# Substitutions in a nanobody modelled against a YqcC-like protein

The nanobody covered a largely helical surface of a bacterial YqcC-like domain-containing protein. Aromatic and aliphatic side chains formed the middle of this patch, with an arginine, a glutamate and a loop at its edges. All structures and binding changes described here are computational predictions, not experimental observations.

Target sequence: MADQHLAIAHTLRAITAEMQRQKMWQDKPPTAEQLGSKLPFCVDTLTFVQWLQWIMFPRLFVIIETASTLPNNSNMANMAEQALKSETADTEKLLALVVQLDKDINGH

Starting nanobody sequence: QVQLQESGGGLVQAGGSLRLSCAVSGISYLPVVMYWYRQAPGKQRELVAIIIISGETVYADSAKGRFTISRDNTKNTVYLQMDNLKPEDTAVYYCNAKDFYGDYWGQGTQVTVSS

In silico complex, binder last:
């Protein structure tokens, strides 16, 4: 558990750095309405990178802080692959990091 | 730069209510995760409640059904409404904020519940 949480934290930092490098990292949050979407990945209100930064990262912070059980069937990689195909930026590294985050969460 | 200031503590009879406030300054929006912790004399600090920027909340078992965490983004303030207070709730209550860049703590506010 502690090693898994350390791996997740490391991968989150790498994702943060890559999103900053690609100018995808936002300094100001989306609106409360956008953040409150009930659809998976907030597909109606957020881009995938916004969902990752403003929904998934805070949830993982809480899981790590509370030593809660991580989900064992995380599959963000499929959504990332589809969502990132439409980006004009080179997203290969970001996609690889999301794949790594799935593995970290799933215990691989 | 980010500073947290708790208020609203005090002495209250068992069964009573208090509302704690945590004012956040030094940033233009509330941090992405806000926490309330408490520490009673001679005990380890324990989690009470969590609120995420999305509005999602998590409560410790001891707080469920009695305490409500909320946030007011227009005042950059997080609240802990505490109802049906018990002597076991006597503690210093701390707010804590976690963001992408930092982990920030307030100085705490004393809550004392008399029987």
């Amino acid at each position: 558990m502690a090693d898994q949480h350390l791996a997740i934290a490391h991968t989150l930092r790498a994702i943060t750095a890559e999103m900053q490098r690609q100018k995808m990292w936002q300094d100001k949050p989306p609106t409360a309405e956008q953040l409150g979407s009930k659809l998976p990945f907030c597909v109606d209100t957020l881009t995938f990178v916004q969902w990752l930064q403003w929904i998934m990262f805070p949830r993982l912070f809480v899981i790590i802080e509370t030593a809660s059980t991580l989900p064992n069937n995380s599959n963000m990689a499929n959504m990332a692959e589809q969502a990132l195909k439409s980006e004009t930026a080179d997203t290969e590294k970001l996609l690889a990091l999301v794949v790594q985050l799935d593995k970290d969460i799933n215990g691989h | 730069q980010v500073q947290l200031q708790e208020s609203g503590g005090g002495l209250v009879q068992a069964g009573g209510s208090l509302r704690l406030s945590c004012a956040v300054s030094g940033i233009s929006y509330l941090p992405v995760v806000m926490y309330w912790y408490r520490q009673a004399p001679g005990k380890q600090r324990e989690l009470v409640a969590i609120i995420i920027i999305s509005g999602e909340t998590v409560y410790a078992d001891s707080a469920k059904g009695r305490f409500t965490i909320s946030r007011d983004n227009t005042k950059n303030t997080v609240y802990l409404q505490m109802d049906n207070l018990k002597p076991e709730d006597t503690a210093v209550y701390y707010c804590n904020a976690k963001d992408f860049y930092g982990d920030y703590w307030g100085q705490g506010t004393q809550v004392t519940v008399s029987s």

Residues are numbered sequentially along each chain, not by an antibody scheme, and belong to the nanobody unless assigned to the target. Each mutant was compared with the parent sequence, meaning the best design up to that point.

## The binding loops and the hydrophobic patch

Tyr101→Arg replaced a CDR3 residue that hydrogen-bonded to target Trp25. Computed binding was about unchanged. Arg101 found no lasting partner, and Phe100 lost target Phe57 and Phe61, while Tyr35 gained a hydrogen bond to target Glu65. The bond to Trp25 appeared dispensable.

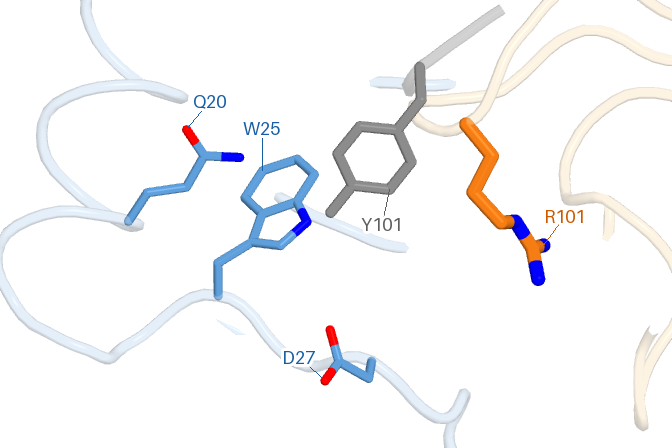
Tyr101→Arg near target Gln20, Trp25 and Asp27, with the old side chain gray, the new one orange and target residues blue. Here and below, any dashes link polar atoms that lie close in one sampled model; the text counts only contacts that most of the models share.

Tyr29→Leu, Glu56→Asp and Phe100→Tyr were combined. Tyr29 (CDR1) had grazed target Asp27 and Pro29, Glu56 (CDR2) had formed a salt bridge with target Arg59, and Phe100 (CDR3) had lain against target Trp25, Gln53, Phe57 and Phe61. The mutant was a poorer predicted binder. Leu29 packed on target Pro29, and Asp56 kept the salt bridge. Tyr100 retained target Trp25 and hydrogen-bonded to the Gln53 backbone but left both phenylalanines, a possible cost that was not isolated.

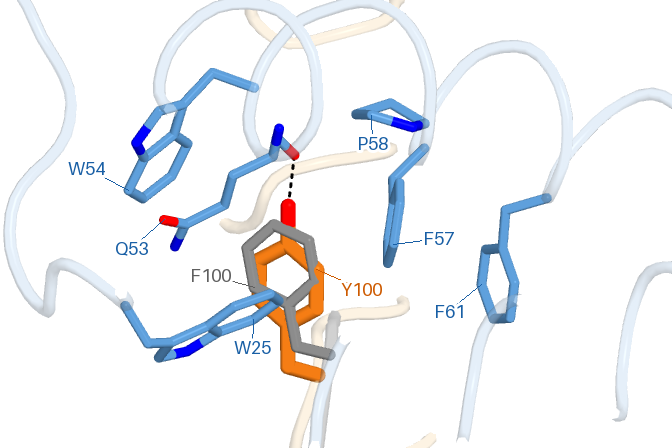
Phe100→Tyr among target Trp25, Gln53, Phe57 and Phe61.

Ile52→Val, Ser54→Tyr and Glu56→Asp all fell in CDR2, where Ile52 had covered target Pro58, Arg59 and Val62, Ser54 had brushed target Leu35 and Ile55, and Glu56 had paired with target Arg59. Computed binding went down sharply. Tyr54 packed on target Leu35, Ile55 and Pro58, but Val52 reached only Pro58 and the shorter Asp56 lost the salt bridge. Releasing Arg59 may have outweighed the added packing.

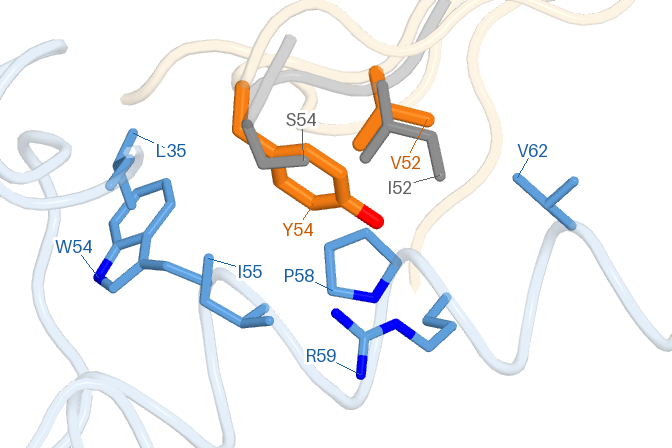
Ser54→Tyr and Ile52→Val beside target Leu35, Ile55, Pro58, Arg59 and Val62.

Tyr29→Thr, Ile52→Tyr and Tyr101→Thr altered the light contact with target Asp27 and Pro29, the packing on target Pro58, Arg59 and Val62, and the bond to target Trp25, respectively. The set was predicted to be neutral. Neither threonine engaged the target steadily, while Tyr52 kept the isoleucine's partners, suggesting room for a ring there.

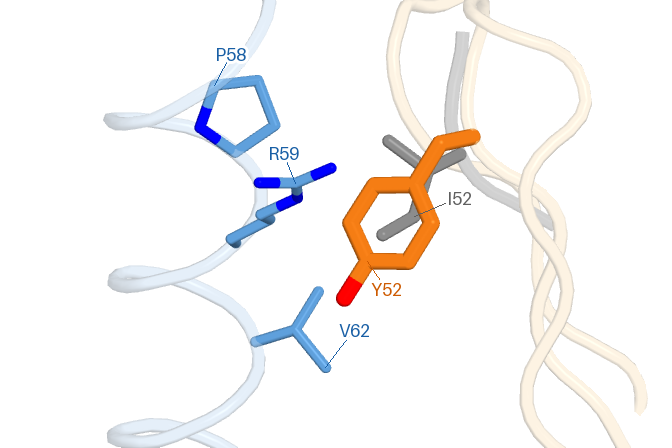
Ile52→Tyr over target Pro58, Arg59 and Val62.

Tyr29→Ile was tested alone, at a position that only skimmed target Asp27 and Pro29. It came out far behind in the prediction, and the complex could not be modelled reliably. Such marginal contacts did not explain the loss, particularly as threonine had been tolerated in the preceding combination.

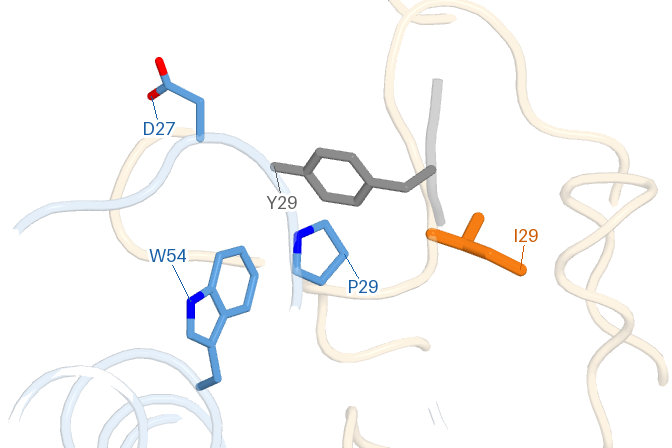
Tyr29→Ile near target Asp27, Pro29 and Trp54, with the mutant laid onto the parent's pose.

Tyr35→Asn, Ile53→Val and Phe100→Leu shrank side chains in all three CDRs. Tyr35 had rested on target Glu65, Ile53 on target Pro29, Leu35 and Trp54, and Phe100 on target Trp25, Gln53, Phe57 and Phe61. The combination was predicted to be deleterious. Asn35 lost contact, Val53 no longer reached target Leu35, and Leu100 lay against target Leu12, Arg13 and Phe61. The smaller residues probably filled the original site less well.

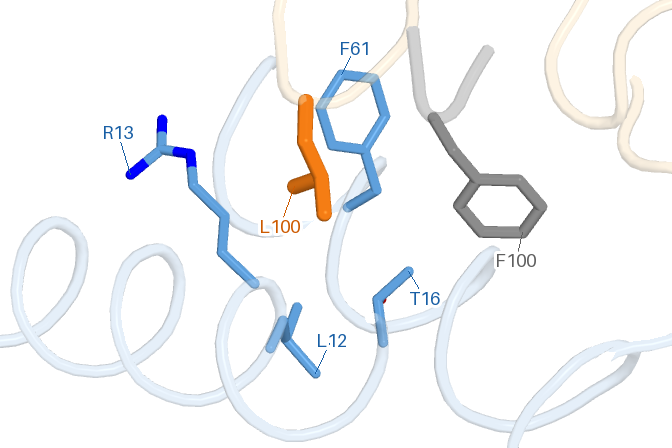
Phe100→Leu near target Leu12, Arg13, Thr16 and Phe61, with the parent laid onto the new pose.

Ile50→Thr, Ile52→Phe and Asp99→Arg came next. Both CDR2 isoleucines had touched target Val62, Ile52 also meeting Pro58 and Arg59, while Asp99 in CDR3 had lain just within reach of target Phe61. The mutant was a much poorer predicted binder. No dependable binding orientation emerged, leaving the cause unresolved.

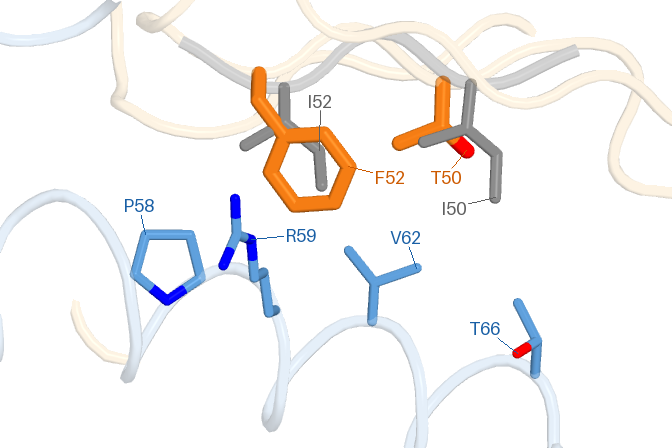
Ile52→Phe and Ile50→Thr near target Pro58, Arg59, Val62 and Thr66.

## The margins of the patch

Ile50→Val, Ser54→Arg and Tyr101→Phe changed residues that had, in turn, packed on target Val62, grazed target Leu35 and Ile55, and bonded to target Trp25. Computed binding went down. Val50 kept its contact, and Phe101, lacking the hydroxyl, lay on target Thr16 and Gln20. Arg54 hydrogen-bonded to the backbone of target Leu35 and Ser37 and packed on Ile55, but its positive charge sat near target Arg59. Repulsion may have contributed.

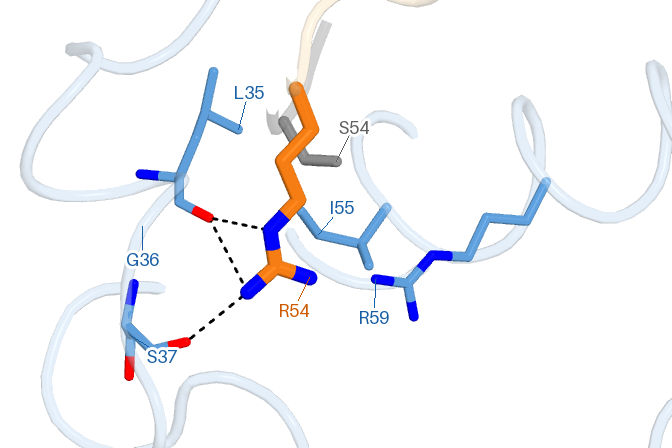
Ser54→Arg beside target Leu35, Ser37, Ile55 and Arg59.

Phe100→Tyr alone added a hydroxyl to the ring seated among target Trp25, Gln53, Phe57 and Phe61. The mutant came out level in the prediction. Tyr100 preserved that packing and hydrogen-bonded to the backbone of target Gln53. Either ring evidently fitted, and the new bond may merely have repaid the cost of taking the hydroxyl out of water.

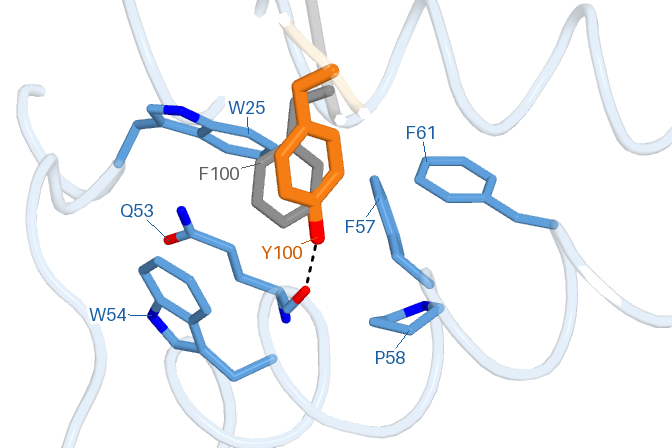
Phe100→Tyr with target Trp25, Gln53, Trp54, Phe57 and Phe61.

Tyr101→Ile removed the group that bonded to target Trp25 and gave a poorer predicted binder. Ile101 made no stable contact, although Tyr29 gained a hydrogen bond to the backbone of target Asp27 and Lys98 met target Glu65. Since arginine had lost the same bond harmlessly, an unpartnered hydrophobic side chain was a likelier liability.

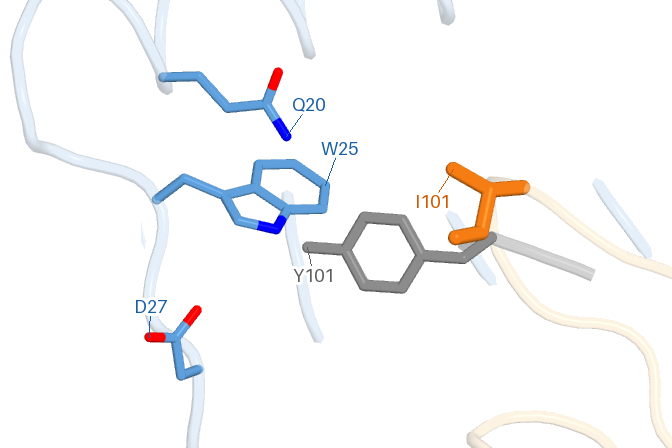
Tyr101→Ile near target Gln20, Trp25 and Asp27.

Ile50→Phe, Ile52→Val and Tyr101→Ser replaced both isoleucines over target Val62, including the one reaching Pro58 and Arg59, and the partner of target Trp25. They were predicted to be strongly deleterious. The placement of the nanobody became uncertain, so no individual substitution could be blamed.

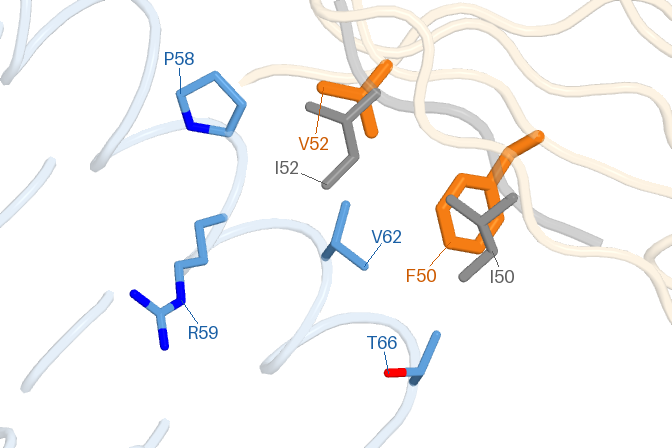
Ile52→Val and Ile50→Phe near target Pro58, Arg59, Val62 and Thr66.

## CDR1 and CDR2 along the central helical surface

Tyr29→Asn, Val32→Tyr and Ile50→Phe were made together. Tyr29 had skimmed target Asp27 and Pro29, Val32 (CDR1) had nestled against target Trp54, Pro58 and Phe61, and Ile50 had met target Val62. Computed binding fell steeply. Asn29 bonded to the backbone of target Asp27, Phe50 kept target Val62, and Tyr32 exchanged target Trp54 for Phe57. Val33 lost target Pro58 and Val62, and Tyr35 lost target Glu65, suggesting that the added bulk pried CDR1 away.

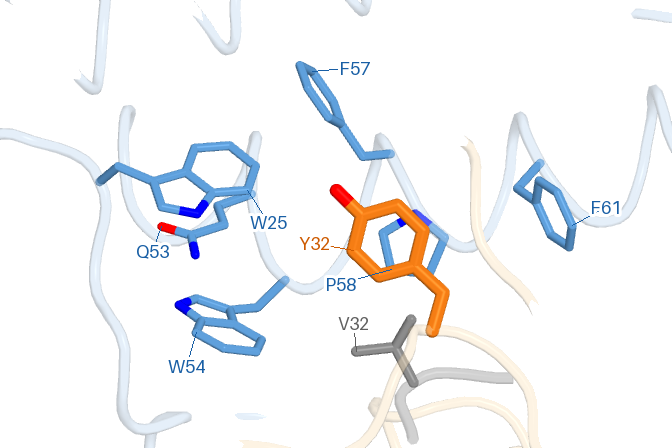
Val32→Tyr among target Trp54, Phe57, Pro58 and Phe61.

Ile53→Trp enlarged the CDR2 residue lodged between target Pro29, Leu35 and Trp54. The mutant came out far behind in the prediction and yielded no trustworthy model of the complex. The indole was plausibly too large for this niche.

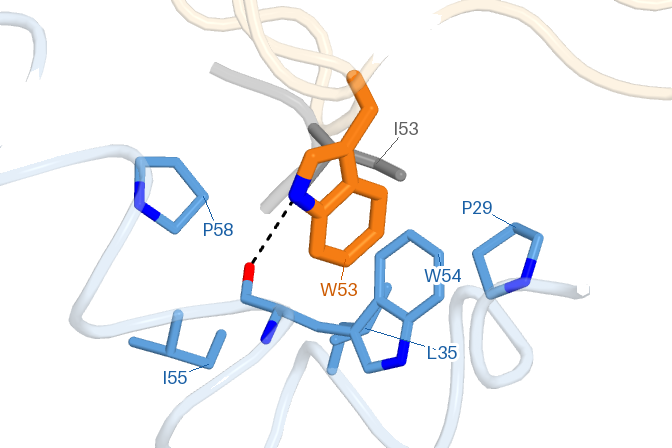
Ile53→Trp near target Pro29, Leu35 and Trp54.

Val58→Lys changed a CDR2 residue with no persistent target contact. The mutant was a better predicted binder and became the parent sequence. Lys58 only brushed target Val62 and Ser68, which did little to explain the gain. A charged side chain may have suited this peripheral site and the target's net negative charge.

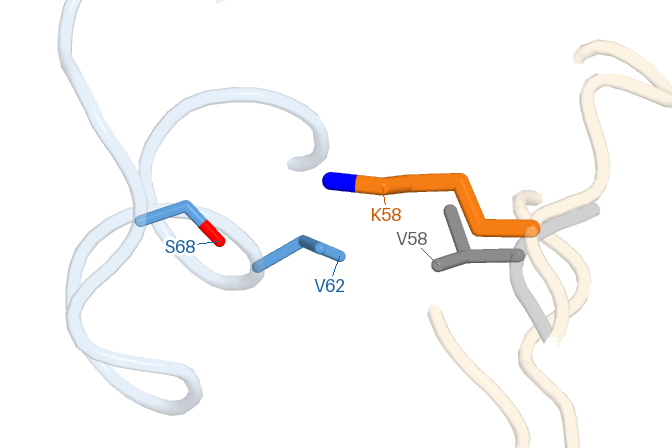
Val58→Lys beside target Val62 and Ser68.

On the Lys58 parent, Ile53→Leu exchanged the residue against target Pro29, Leu35 and Trp54 for its isomer. Computed binding dropped markedly. Leu53 kept those partners, but Val32 lost target Phe61, and Phe100 lost target Gln53 and Trp54, the latter a contact present in this parent. The site seemed sensitive to branching as well as size.

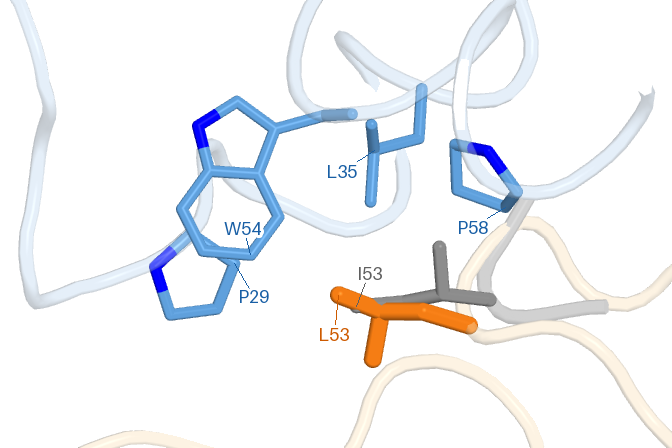
Ile53→Leu between target Pro29, Leu35, Trp54 and Pro58.

Tyr35→Arg replaced the CDR1 ring resting on target Glu65 and was predicted to be neutral. Arg35 formed a salt bridge with that glutamate, and Ile52 shifted from target Val62 toward Pro58. An exposed ion pair may have been worth no more than the packing it replaced.

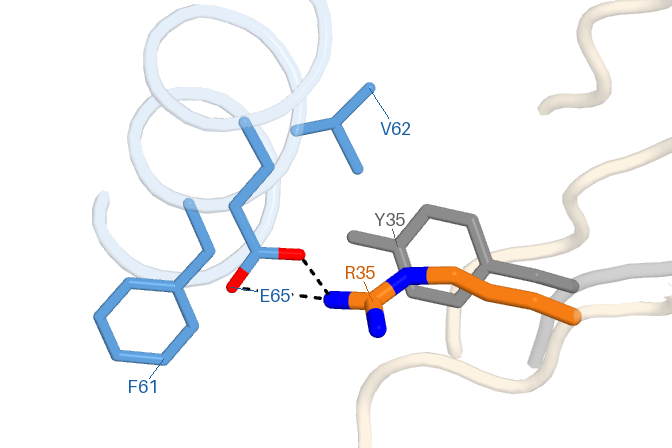
Tyr35→Arg near target Phe61, Val62 and Glu65.

## CDR3 and the contacts around target Val62

Tyr101→Leu substituted the residue hydrogen-bonded to target Trp25. It came out behind in the prediction. Leu101 had no steady partner, and Val32 and Phe100 shed the same contacts as in the Leu53 mutant. As with isoleucine, a purely aliphatic group seemed ill suited to this edge.

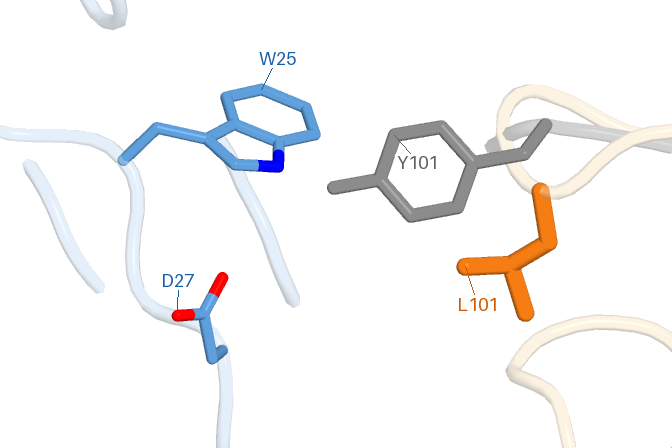
Tyr101→Leu near target Trp25 and Asp27.

Asp103→Ser removed a CDR3 charge that made no regular contact with the target. Computed binding went up, and the substitution joined Lys58 in the parent sequence. Ser103 also stayed clear of the target, so contacts gave no explanation. Less repulsion from the acidic target, or a change in loop conformation, was possible.

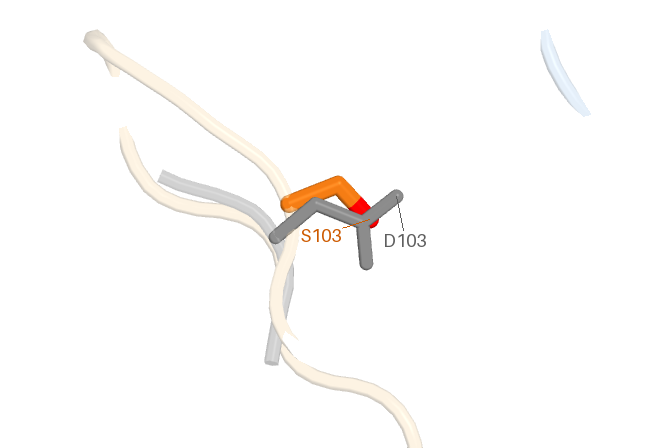
Asp103→Ser, with no target residue close enough to be drawn.

Ile50→Pro, Ile52→Thr and Asp99→Tyr were then introduced. In this parent, Ile50 packed on target Val62, Ile52 on target Arg59 and Val62, and Asp99 grazed target Phe61. The set was predicted to be beneficial and was carried forward. Pro50 kept target Val62, Thr52 lay on target Pro58, and Tyr99 remained only lightly in touch with target Phe61. Elsewhere, framework Leu47 gained target Thr66, Tyr101 bonded to target Gln20, and Tyr29 moved from target Pro29 to Asp27. The compact CDR2 pair may have let the nanobody settle differently, but no substitution was isolated.

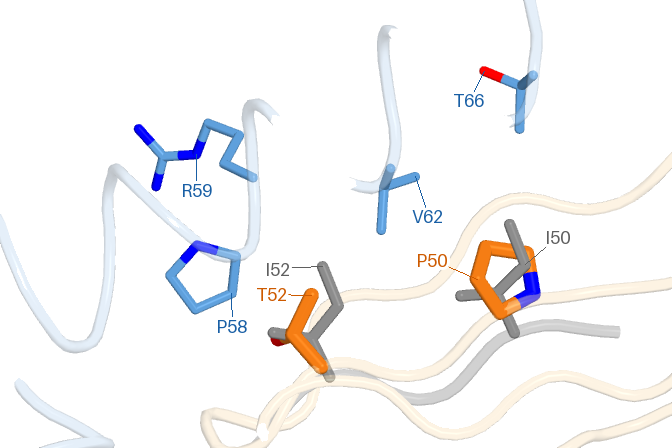
Ile52→Thr and Ile50→Pro over target Pro58, Arg59, Val62 and Thr66.

## The resulting interface

The best design carried Ile50→Pro, Ile52→Thr, Val58→Lys, Asp99→Tyr and Asp103→Ser. It was a far better predicted binder than the starting nanobody, and its interface was modelled with confidence.

Final nanobody sequence: QVQLQESGGGLVQAGGSLRLSCAVSGISYLPVVMYWYRQAPGKQRELVAPITISGETKYADSAKGRFTISRDNTKNTVYLQMDNLKPEDTAVYYCNAKYFYGSYWGQGTQVTVSS

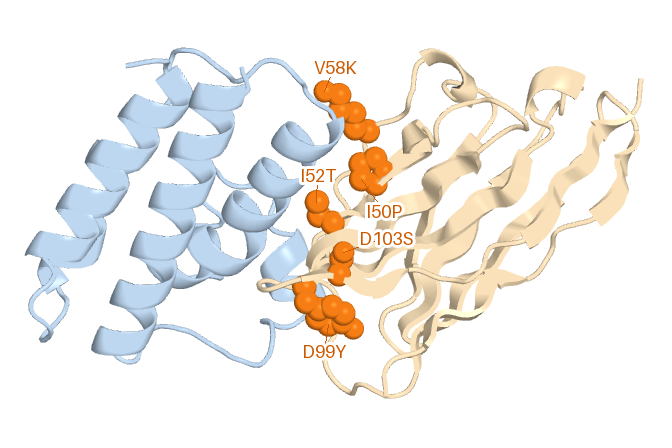
The whole final complex, with the target pale blue, the nanobody pale orange and side chains differing from the start as orange spheres.

The predictions favored close hydrophobic packing at the center: small Val32 and Val33 over target Pro58 and Phe61, isoleucine at 53 against target Pro29 and Trp54, and phenylalanine or tyrosine at 100 among target Trp25, Phe57 and Phe61. Pro50 and Thr52 suited target Val62 and Pro58, at least when accompanied by Tyr99. Around this core, the best design retained Glu56 opposite target Arg59, Tyr35 and framework Tyr37 at target Glu65, and Tyr101 bonded to target Gln20. Arginine was tolerated at 35 and 101, and lysine at 58 and serine at 103 were favored despite little or no contact.

The clearest substitutions to avoid were leucine or tryptophan at 53, isoleucine at 29, and isoleucine or leucine at 101. Bulky rings at 32, 50 or 54, arginine at 54 and aspartate at 56 also accompanied lower computed binding, although each was tested only in combination.